# Design review: a nanobody against a bacterial transcriptional regulator

The target was a bacterial transcriptional regulator, or possibly one domain of it. Its binding site combined a helical surface with neighbouring strands and the proline-containing loop between them.

Target sequence: MTKALPTRSCPVAAFQKMISGKYKLRIVWDLKDGPRRYGEIRSGLLRGSSGSAEITPRVLSRELKALTTSGLIDRKDFGEVPPKVEYRLTRKGKSFVPVVAAIREWGERHLGETVAPADAAE

Starting nanobody, 124 residues: QVQLQESGGGLVQAGGSLRLSCAASEHTDDLNVMGWFRQAPGKEREFVAAIDWDSGNPYYADSVKGRFTISRDNAKRTQYLQMSSLKPEDTAVYYCAAAYDLDGGWKSSDFDYWGQGTQVTVSS

Predicted complex (target, then binder):
Amino acid sequence: MTKALPTRSCPVAAFQKMISGKYKLRIVWDLKDGPRRYGEIRSGLLRGSSGSAEITPRVLSRELKALTTSGLIDRKDFGEVPPKVEYRLTRKGKSFVPVVAAIREWGERHLGETVAPADAAE
Amino acid sequence: QVQLQESGGGLVQAGGSLRLSCAASEHTDDLNVMGWFRQAPGKEREFVAAIDWDSGNPYYADSVKGRFTISRDNAKRTQYLQMSSLKPEDTAVYYCAAAYDLDGGWKSSDFDYWGQGTQVTVSS
């Protein structure tokens, strides 16, 4: 992780790297209304898919780890019985929600006839 | 694929101790939970203990609390189950298990990977 020392040449390129992958924006969006458990996040993503591109537990766990490393979400293990682990937006993650909302609005206006381009992406 | 390998099972007298080990064949940062289930003949597989790999928080079934201790070796992707004060009713095949994350329960269906099992027999 030495890329930060000389300068960050382009914030857009850094942003693209941060949100790379199929599910990160959708996960952030699904967490906008509060914390969710792993199974709830997975169910939300499956309901938003057309069924042909099913998210696997491994892919979901990888996406969640990447979002955690980027500082957009936190994972909290409550230490309770029965077990309770939640993911939630950080302050940085909450500040990103208006960006995701703008992307959704743009997509509704310009991609409306193909409503699920993210669902069609492999 | 992640493969789980148990070791440490065997025959022990009541009141004795055993230590089970489980190593993952390859490490993935994606697995947040490791644990143990057991199955006695004619019974359903039941939860014994688990550890959250990120937090280090251990969890135990009521039937083993105070007698068994689960721990992890951060460097080796290995978990351990120290079993003490063993009773004949602890006799079972013990399975190492791993999950990507917790989802509200300790059912066997909540775990994604399983070892082949190691026999623990406690004689009276």

Numbering is sequential along each chain and follows no antibody scheme. All structures and binding changes were computed, with a model's assessment of each interface standing in for measurement.

At the start, the binder's CDR1 lay against the target's helical S61 and R62, while CDR2 gathered polar side chains around strand residues R75 and D77. CDR3 stretched from the target's helices to P83 in its loop. Each trial modified the incumbent, the best design up to that point, and was compared with it.

## Trial 1: D29->W + Y59->N

Binder D29 in CDR1 only grazed target K65. Binder Y59 in CDR2 hydrogen-bonded to target D77 and the G79 backbone, and rested against G79 and E80. Predicted affinity decreased.

W29 made a backbone hydrogen bond to target K65 and N59 contacted target V81, but the tyrosine's interactions were gone. Asparagine was probably too short to reproduce them, although either replacement could have contributed.

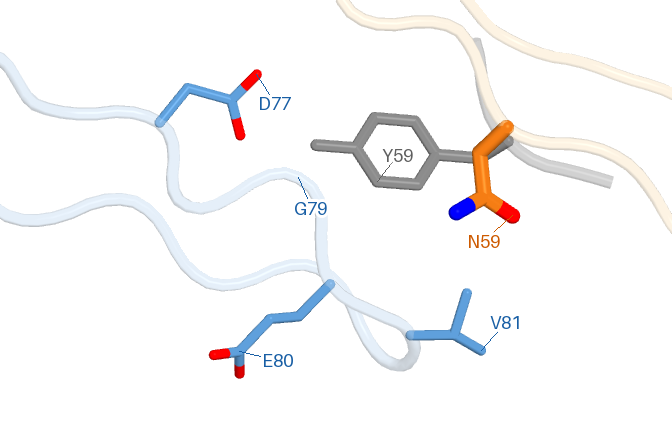
Binder Y59->N is shown with target D77, G79, E80 and V81, with the old side chain gray, the new one orange and target residues blue. Each close-up shows one of several predicted models, with close polar atoms joined by dashes; the text goes by what most predictions agree on, which may be fewer bonds.

## Trial 2: Y59->N + D101->P

The same replacement of Y59, beside target D77 and the loop, was paired with one in CDR3. There, binder D101 formed a salt bridge with target R75, hydrogen-bonded to Y87 and lay against Y38 and Y87. The variant was far inferior by the score, and the starting design remained the incumbent.

The model could not place this binder reliably. Proline restricts the backbone and may have distorted CDR3, adding to the loss of the tyrosine.

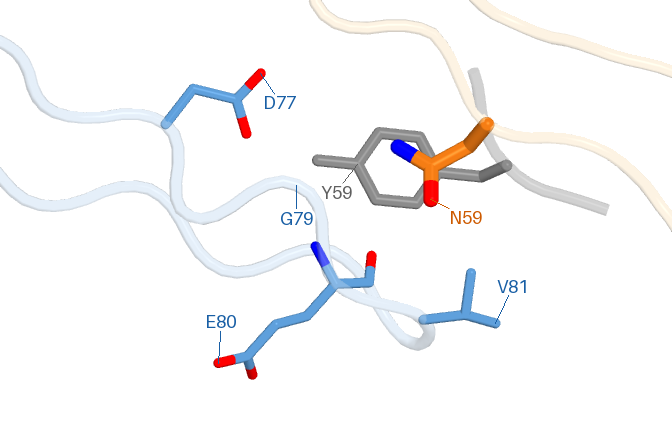
Binder Y59->N is shown near target D77, G79, E80 and V81.

## Trial 3: D101->F

Binder D101 alone was replaced, removing the carboxylate that engaged target R75 and Y87 beside Y38. Predicted affinity increased, and the variant became the incumbent.

F101 nestled among target Y38, P57, L60, S61, L64 and Y87. This largely hydrophobic patch apparently suited an aromatic ring better than a charge, which is costly to shield from water. Elsewhere, binder D30 gained a salt bridge to target R58, binder N32 a hydrogen bond to target S61, and binder D103 contact with target R37.

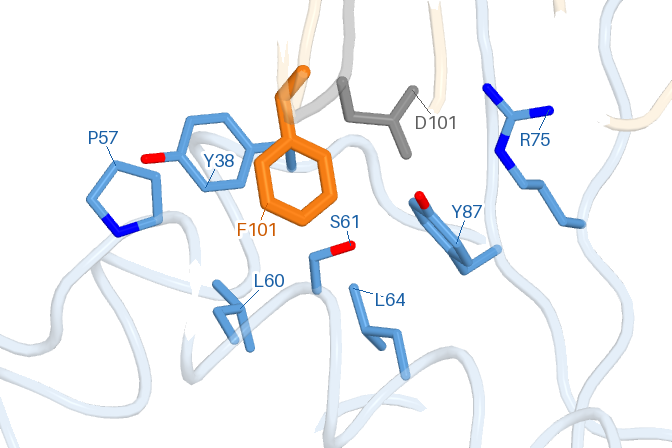
Binder D101->F is shown among target Y38, P57, L60, S61, L64, R75 and Y87.

## Trial 4: N32->R + Y100->N

Binder N32 hydrogen-bonded to target S61 and K65 and touched R75, while binder Y100 covered target P57, R58 and S61. The predicted effect was strongly negative.

No dependable pose emerged. Arginine may have been repelled by target K65 and R75, and asparagine would cover less of the helix than tyrosine, but these effects were not separated.

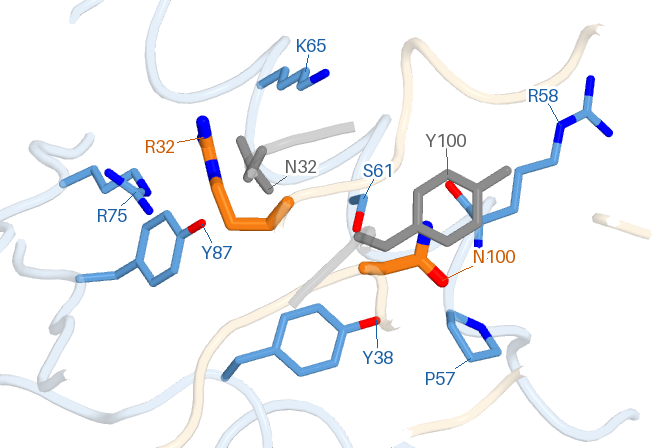
Binder N32->R + Y100->N is shown with target Y38, P57, R58, S61, K65, R75 and Y87.

## Trial 5: V33->A + W106->F

Binder V33 had no persistent target contact, and binder W106 leaned on target P83. This variant was expected to be a stronger binder, so both replacements were carried forward.

A33 also lacked steady contact, and F106 stayed on target P83. Binder Y59 exchanged its hydrogen bond to the target's G79 backbone for contact with V81 and P83, while binder D103 gained a hydrogen bond to the target's V85 backbone. Smaller side chains may have let the binder settle against the loop, though neither could be credited alone.

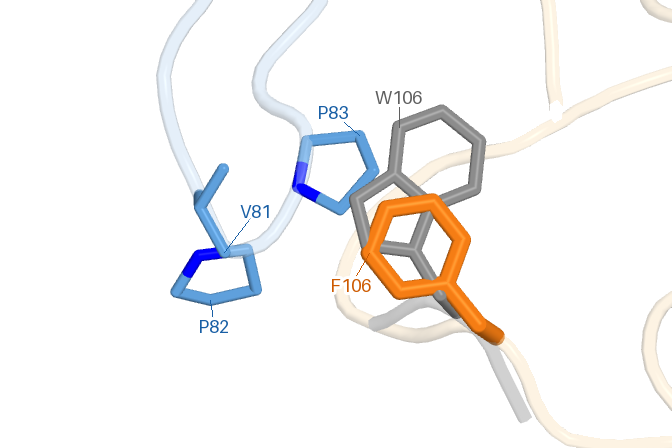
Binder W106->F is shown beside target V81, P82 and P83.

## Trial 6: L31->P + N57->R

Binder L31 brushed target K65, and binder N57 hydrogen-bonded to target D77 while contacting D77 and G79. Predicted affinity decreased sharply.

P31 still skimmed target K65, whereas R57 kept only target G79, making no salt bridge with D77 despite its charge. Binder D30's backbone hydrogen bond shifted from target S61 to K65, and binder N32 and D52 lost packing against target R75 and D77, respectively. Proline plausibly reshaped CDR1 while arginine disturbed the close polar fit of CDR2.

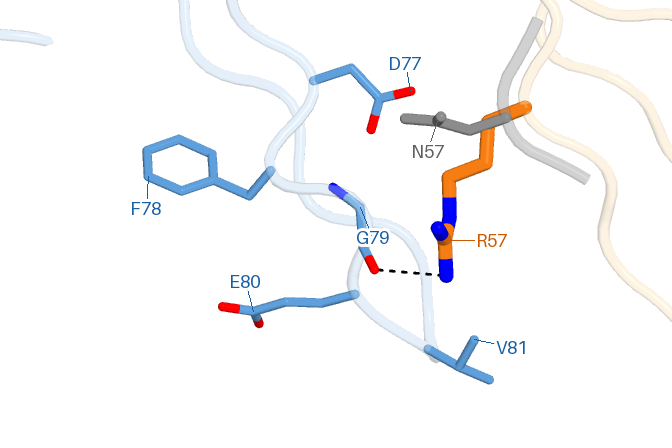
Binder N57->R is shown with target D77, F78, G79, E80 and V81.

## Trial 7: S108->E

Binder S108 in CDR3 made no consistent contact with the target. Predicted affinity was essentially unchanged, and the incumbent was retained.

E108 likewise found no partner, although binder D29 gained a backbone hydrogen bond to target K65. The added charge probably lay too far from the interface to matter.

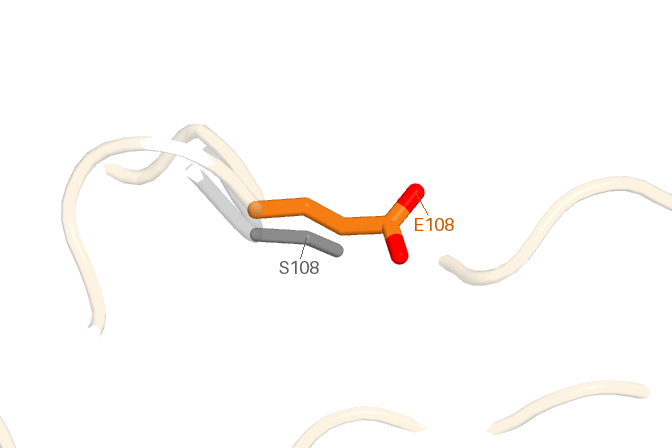
Binder S108->E is shown with no target residue near enough to draw.

## Trial 8: L31->I + L102->M

Binder L31 had marginal contact with target K65, and binder L102 rested on target P83. The pair proved superior by the score and entered the incumbent.

I31 and M102 kept the same partners, so the contacts did not explain the gain. Flexible methionine may have fitted the proline ring better, or isoleucine may have steadied CDR1.

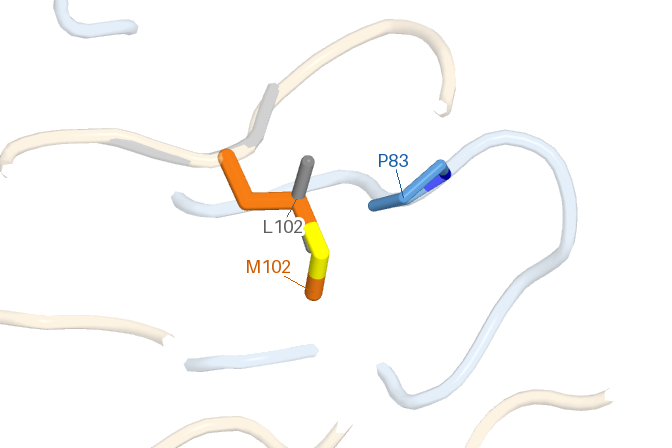
Binder L102->M is shown next to target P83.

## Trial 9: D52->N + Y59->H

Binder D52 formed a salt bridge with target R75 while sitting against the like-charged D77. Binder Y59 hydrogen-bonded to target D77 and lay along G79, V81 and P83. A much weaker binder was predicted.

The model reached no trustworthy pose. Any relief of repulsion from neutralizing D52 was presumably outweighed by losing its salt bridge, shortening the aromatic side chain at 59, or both.

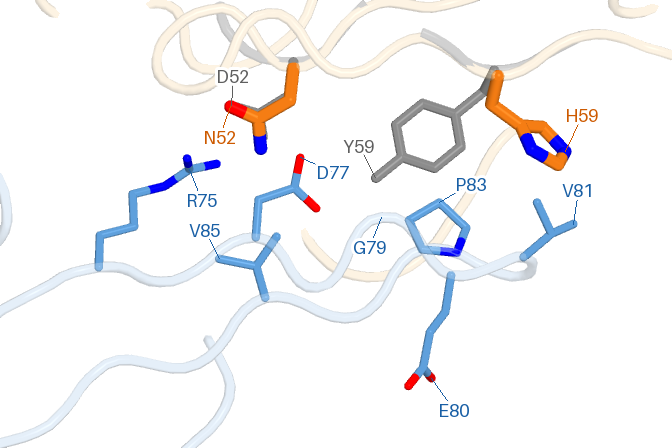
Binder D52->N + Y59->H is overlaid on the earlier design's pose, with target R75, D77, G79, E80, V81, P83 and V85.

## Trial 10: D103->N

Binder D103 formed a salt bridge with target R37 and a hydrogen bond to the V85 backbone. The replacement had a negative predicted effect.

N103 merely grazed target Y38, and binder G104 lost its backbone hydrogen bond with target P83. Since asparagine is about the size of aspartate, the carboxylate itself seemed to anchor this stretch of CDR3.

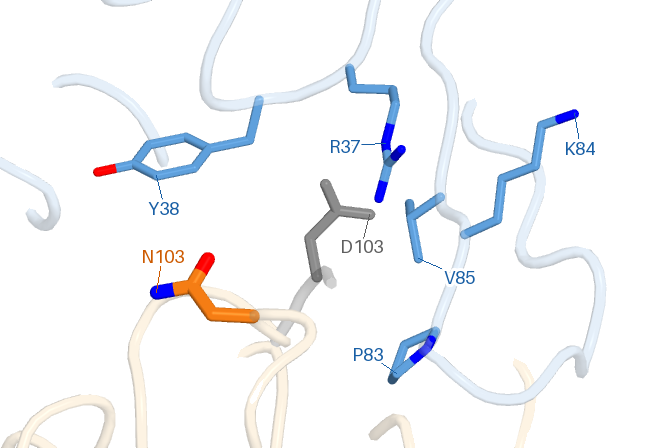
Binder D103->N is shown with target R37, Y38, P83, K84 and V85.

## Trial 11: D54->Y + F101->H

Binder D54 paired with the charge of target R75, and binder F101 contacted target Y38, P57, L60, S61 and L64. By the score, the variant was inferior to the incumbent.

Y54 hydrogen-bonded to target K65 and lay against K65 and R75, giving up the salt bridge. H101 retained only target Y38, and nearby helix contacts rearranged. The smaller, more polar ring probably suited the hydrophobic patch poorly, although Y54 may have shared responsibility.

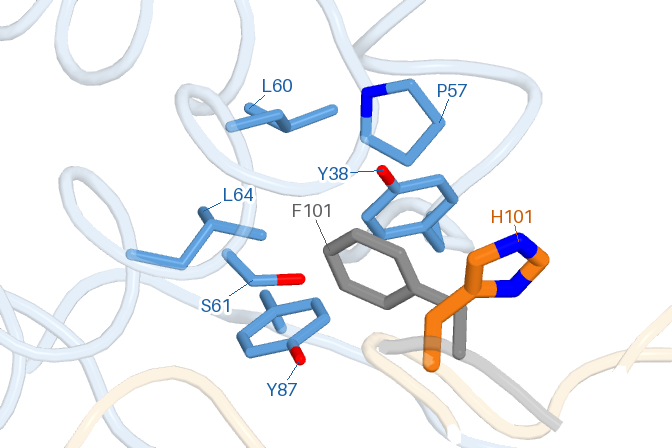
Binder F101->H is shown among target Y38, P57, L60, S61, L64 and Y87.

## Trial 12: Y59->N

Binder Y59, hydrogen-bonded to target D77 and touching G79, V81 and P83, was now replaced by itself. Predicted affinity decreased.

N59 made only faint contact with target E80, V81 and P83. This isolated change suggested that tyrosine's length and ring allowed it to reach the aspartate while covering the loop.

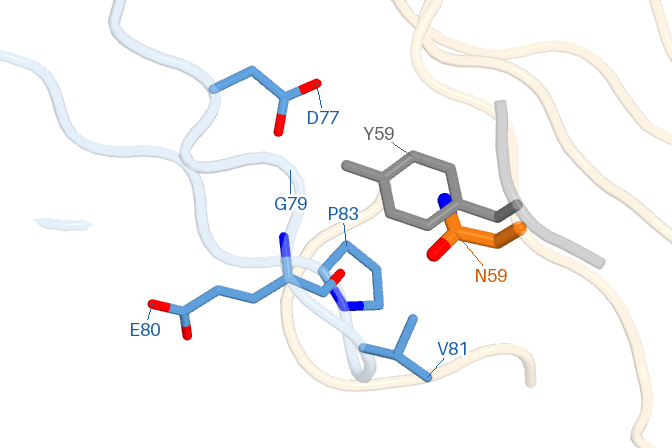
Binder Y59->N is shown beside target D77, G79, E80, V81 and P83.

## Trial 13: N32->G

Binder N32 linked target S61 and K65 through hydrogen bonds and also touched R75. The glycine variant was expected to bind more weakly.

G32 kept just a trace of contact with target R75. Removing the amide, and perhaps loosening CDR1, was the likely cost.

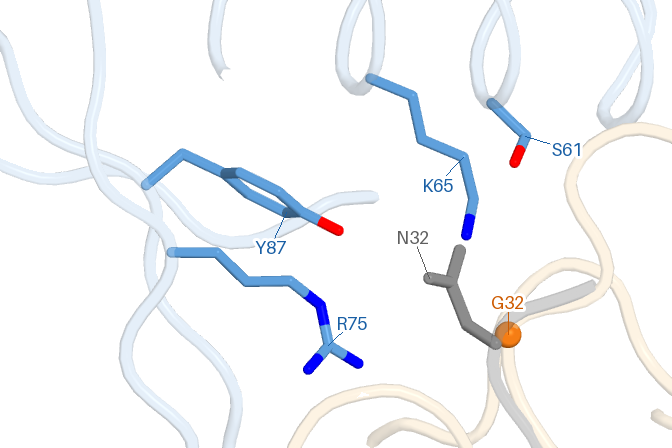
Binder N32->G is shown with target S61, K65, R75 and Y87.

## Trial 14: N57->A + G104->L

Binder N57 hydrogen-bonded to the side chain and backbone of target D77, while binder G104 shared a backbone hydrogen bond with target P83. The predicted effect was large and negative.

A57 scarcely reached target D77. L104 contacted target Y38 instead of P83, and binder D103 lost its bond to the target's V85 backbone. The pair probably weakened CDR2 and CDR3 anchoring together, with leucine perhaps disfavoring a backbone shape that glycine allowed.

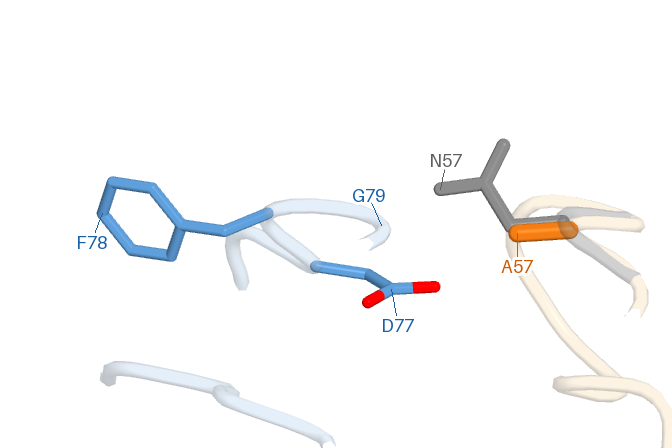
Binder N57->A is shown near target D77, F78 and G79.

## Trial 15: G105->F

Binder G105 lightly touched target P82 and P83. Predicted affinity fell, and the incumbent stood.

F105 lay against target P82 and binder D103 gained packing with target R37, but binder Y59 lost contact with target V81. The added bulk may have nudged the loop out of its earlier fit.

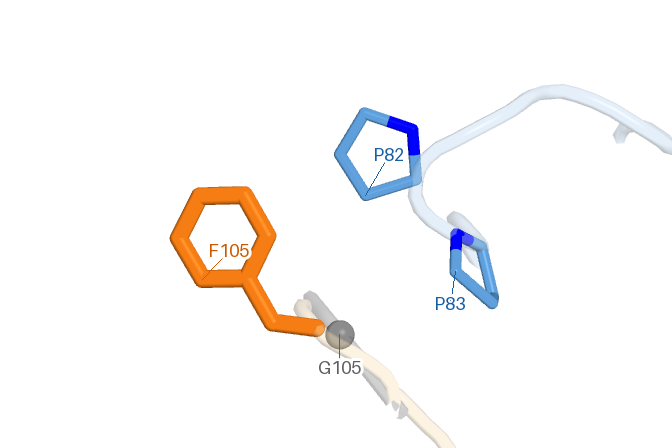
Binder G105->F is shown beside target P82 and P83.

## The resulting design

The best design came from trial 8 and carried L31->I + V33->A + D101->F + L102->M + W106->F. Its interface was confidently modelled, and it was expected to be a much stronger binder than the start.

Final sequence: QVQLQESGGGLVQAGGSLRLSCAASEHTDDINAMGWFRQAPGKEREFVAAIDWDSGNPYYADSVKGRFTISRDNAKRTQYLQMSSLKPEDTAVYYCAAAYFMDGGFKSSDFDYWGQGTQVTVSS

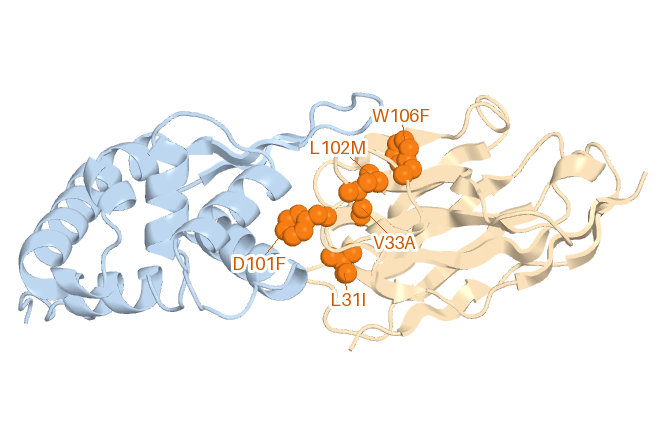
The whole final complex is shown with the target pale blue, the binder pale orange and side chains differing from the start as orange spheres.

## What this target wants from a binder

The predictions favored a hydrophobic aromatic ring at binder position 101, facing target Y38, P57, L60 and L64. Phenylalanine there was the only improvement traced to a single replacement. Beside it, binder D30, N32 and Y100 supplied an acid, a small amide and another ring against the helix.

Around target R75 and D77, the favored designs kept the binder's acidic D52 and D54, hydrogen-bonding S55 and N57, and long aromatic Y59. In CDR3 they kept acidic D103 for target R37 and glycines at 104 and 105, with hydrophobic M102 and F106 against target P83. Single replacements supported retaining binder N32, Y59, D103 and G105, while support for the others came from paired replacements or contacts alone.

The predictions argued against shortening binder Y59, stripping the side chain from N32, neutralizing D103 or adding bulk at G105. Less directly, they disfavored proline at binder positions 31 and 101, arginine at 32 and 57, histidine at 101 and leucine at 104, along with loss of the acids facing target R75.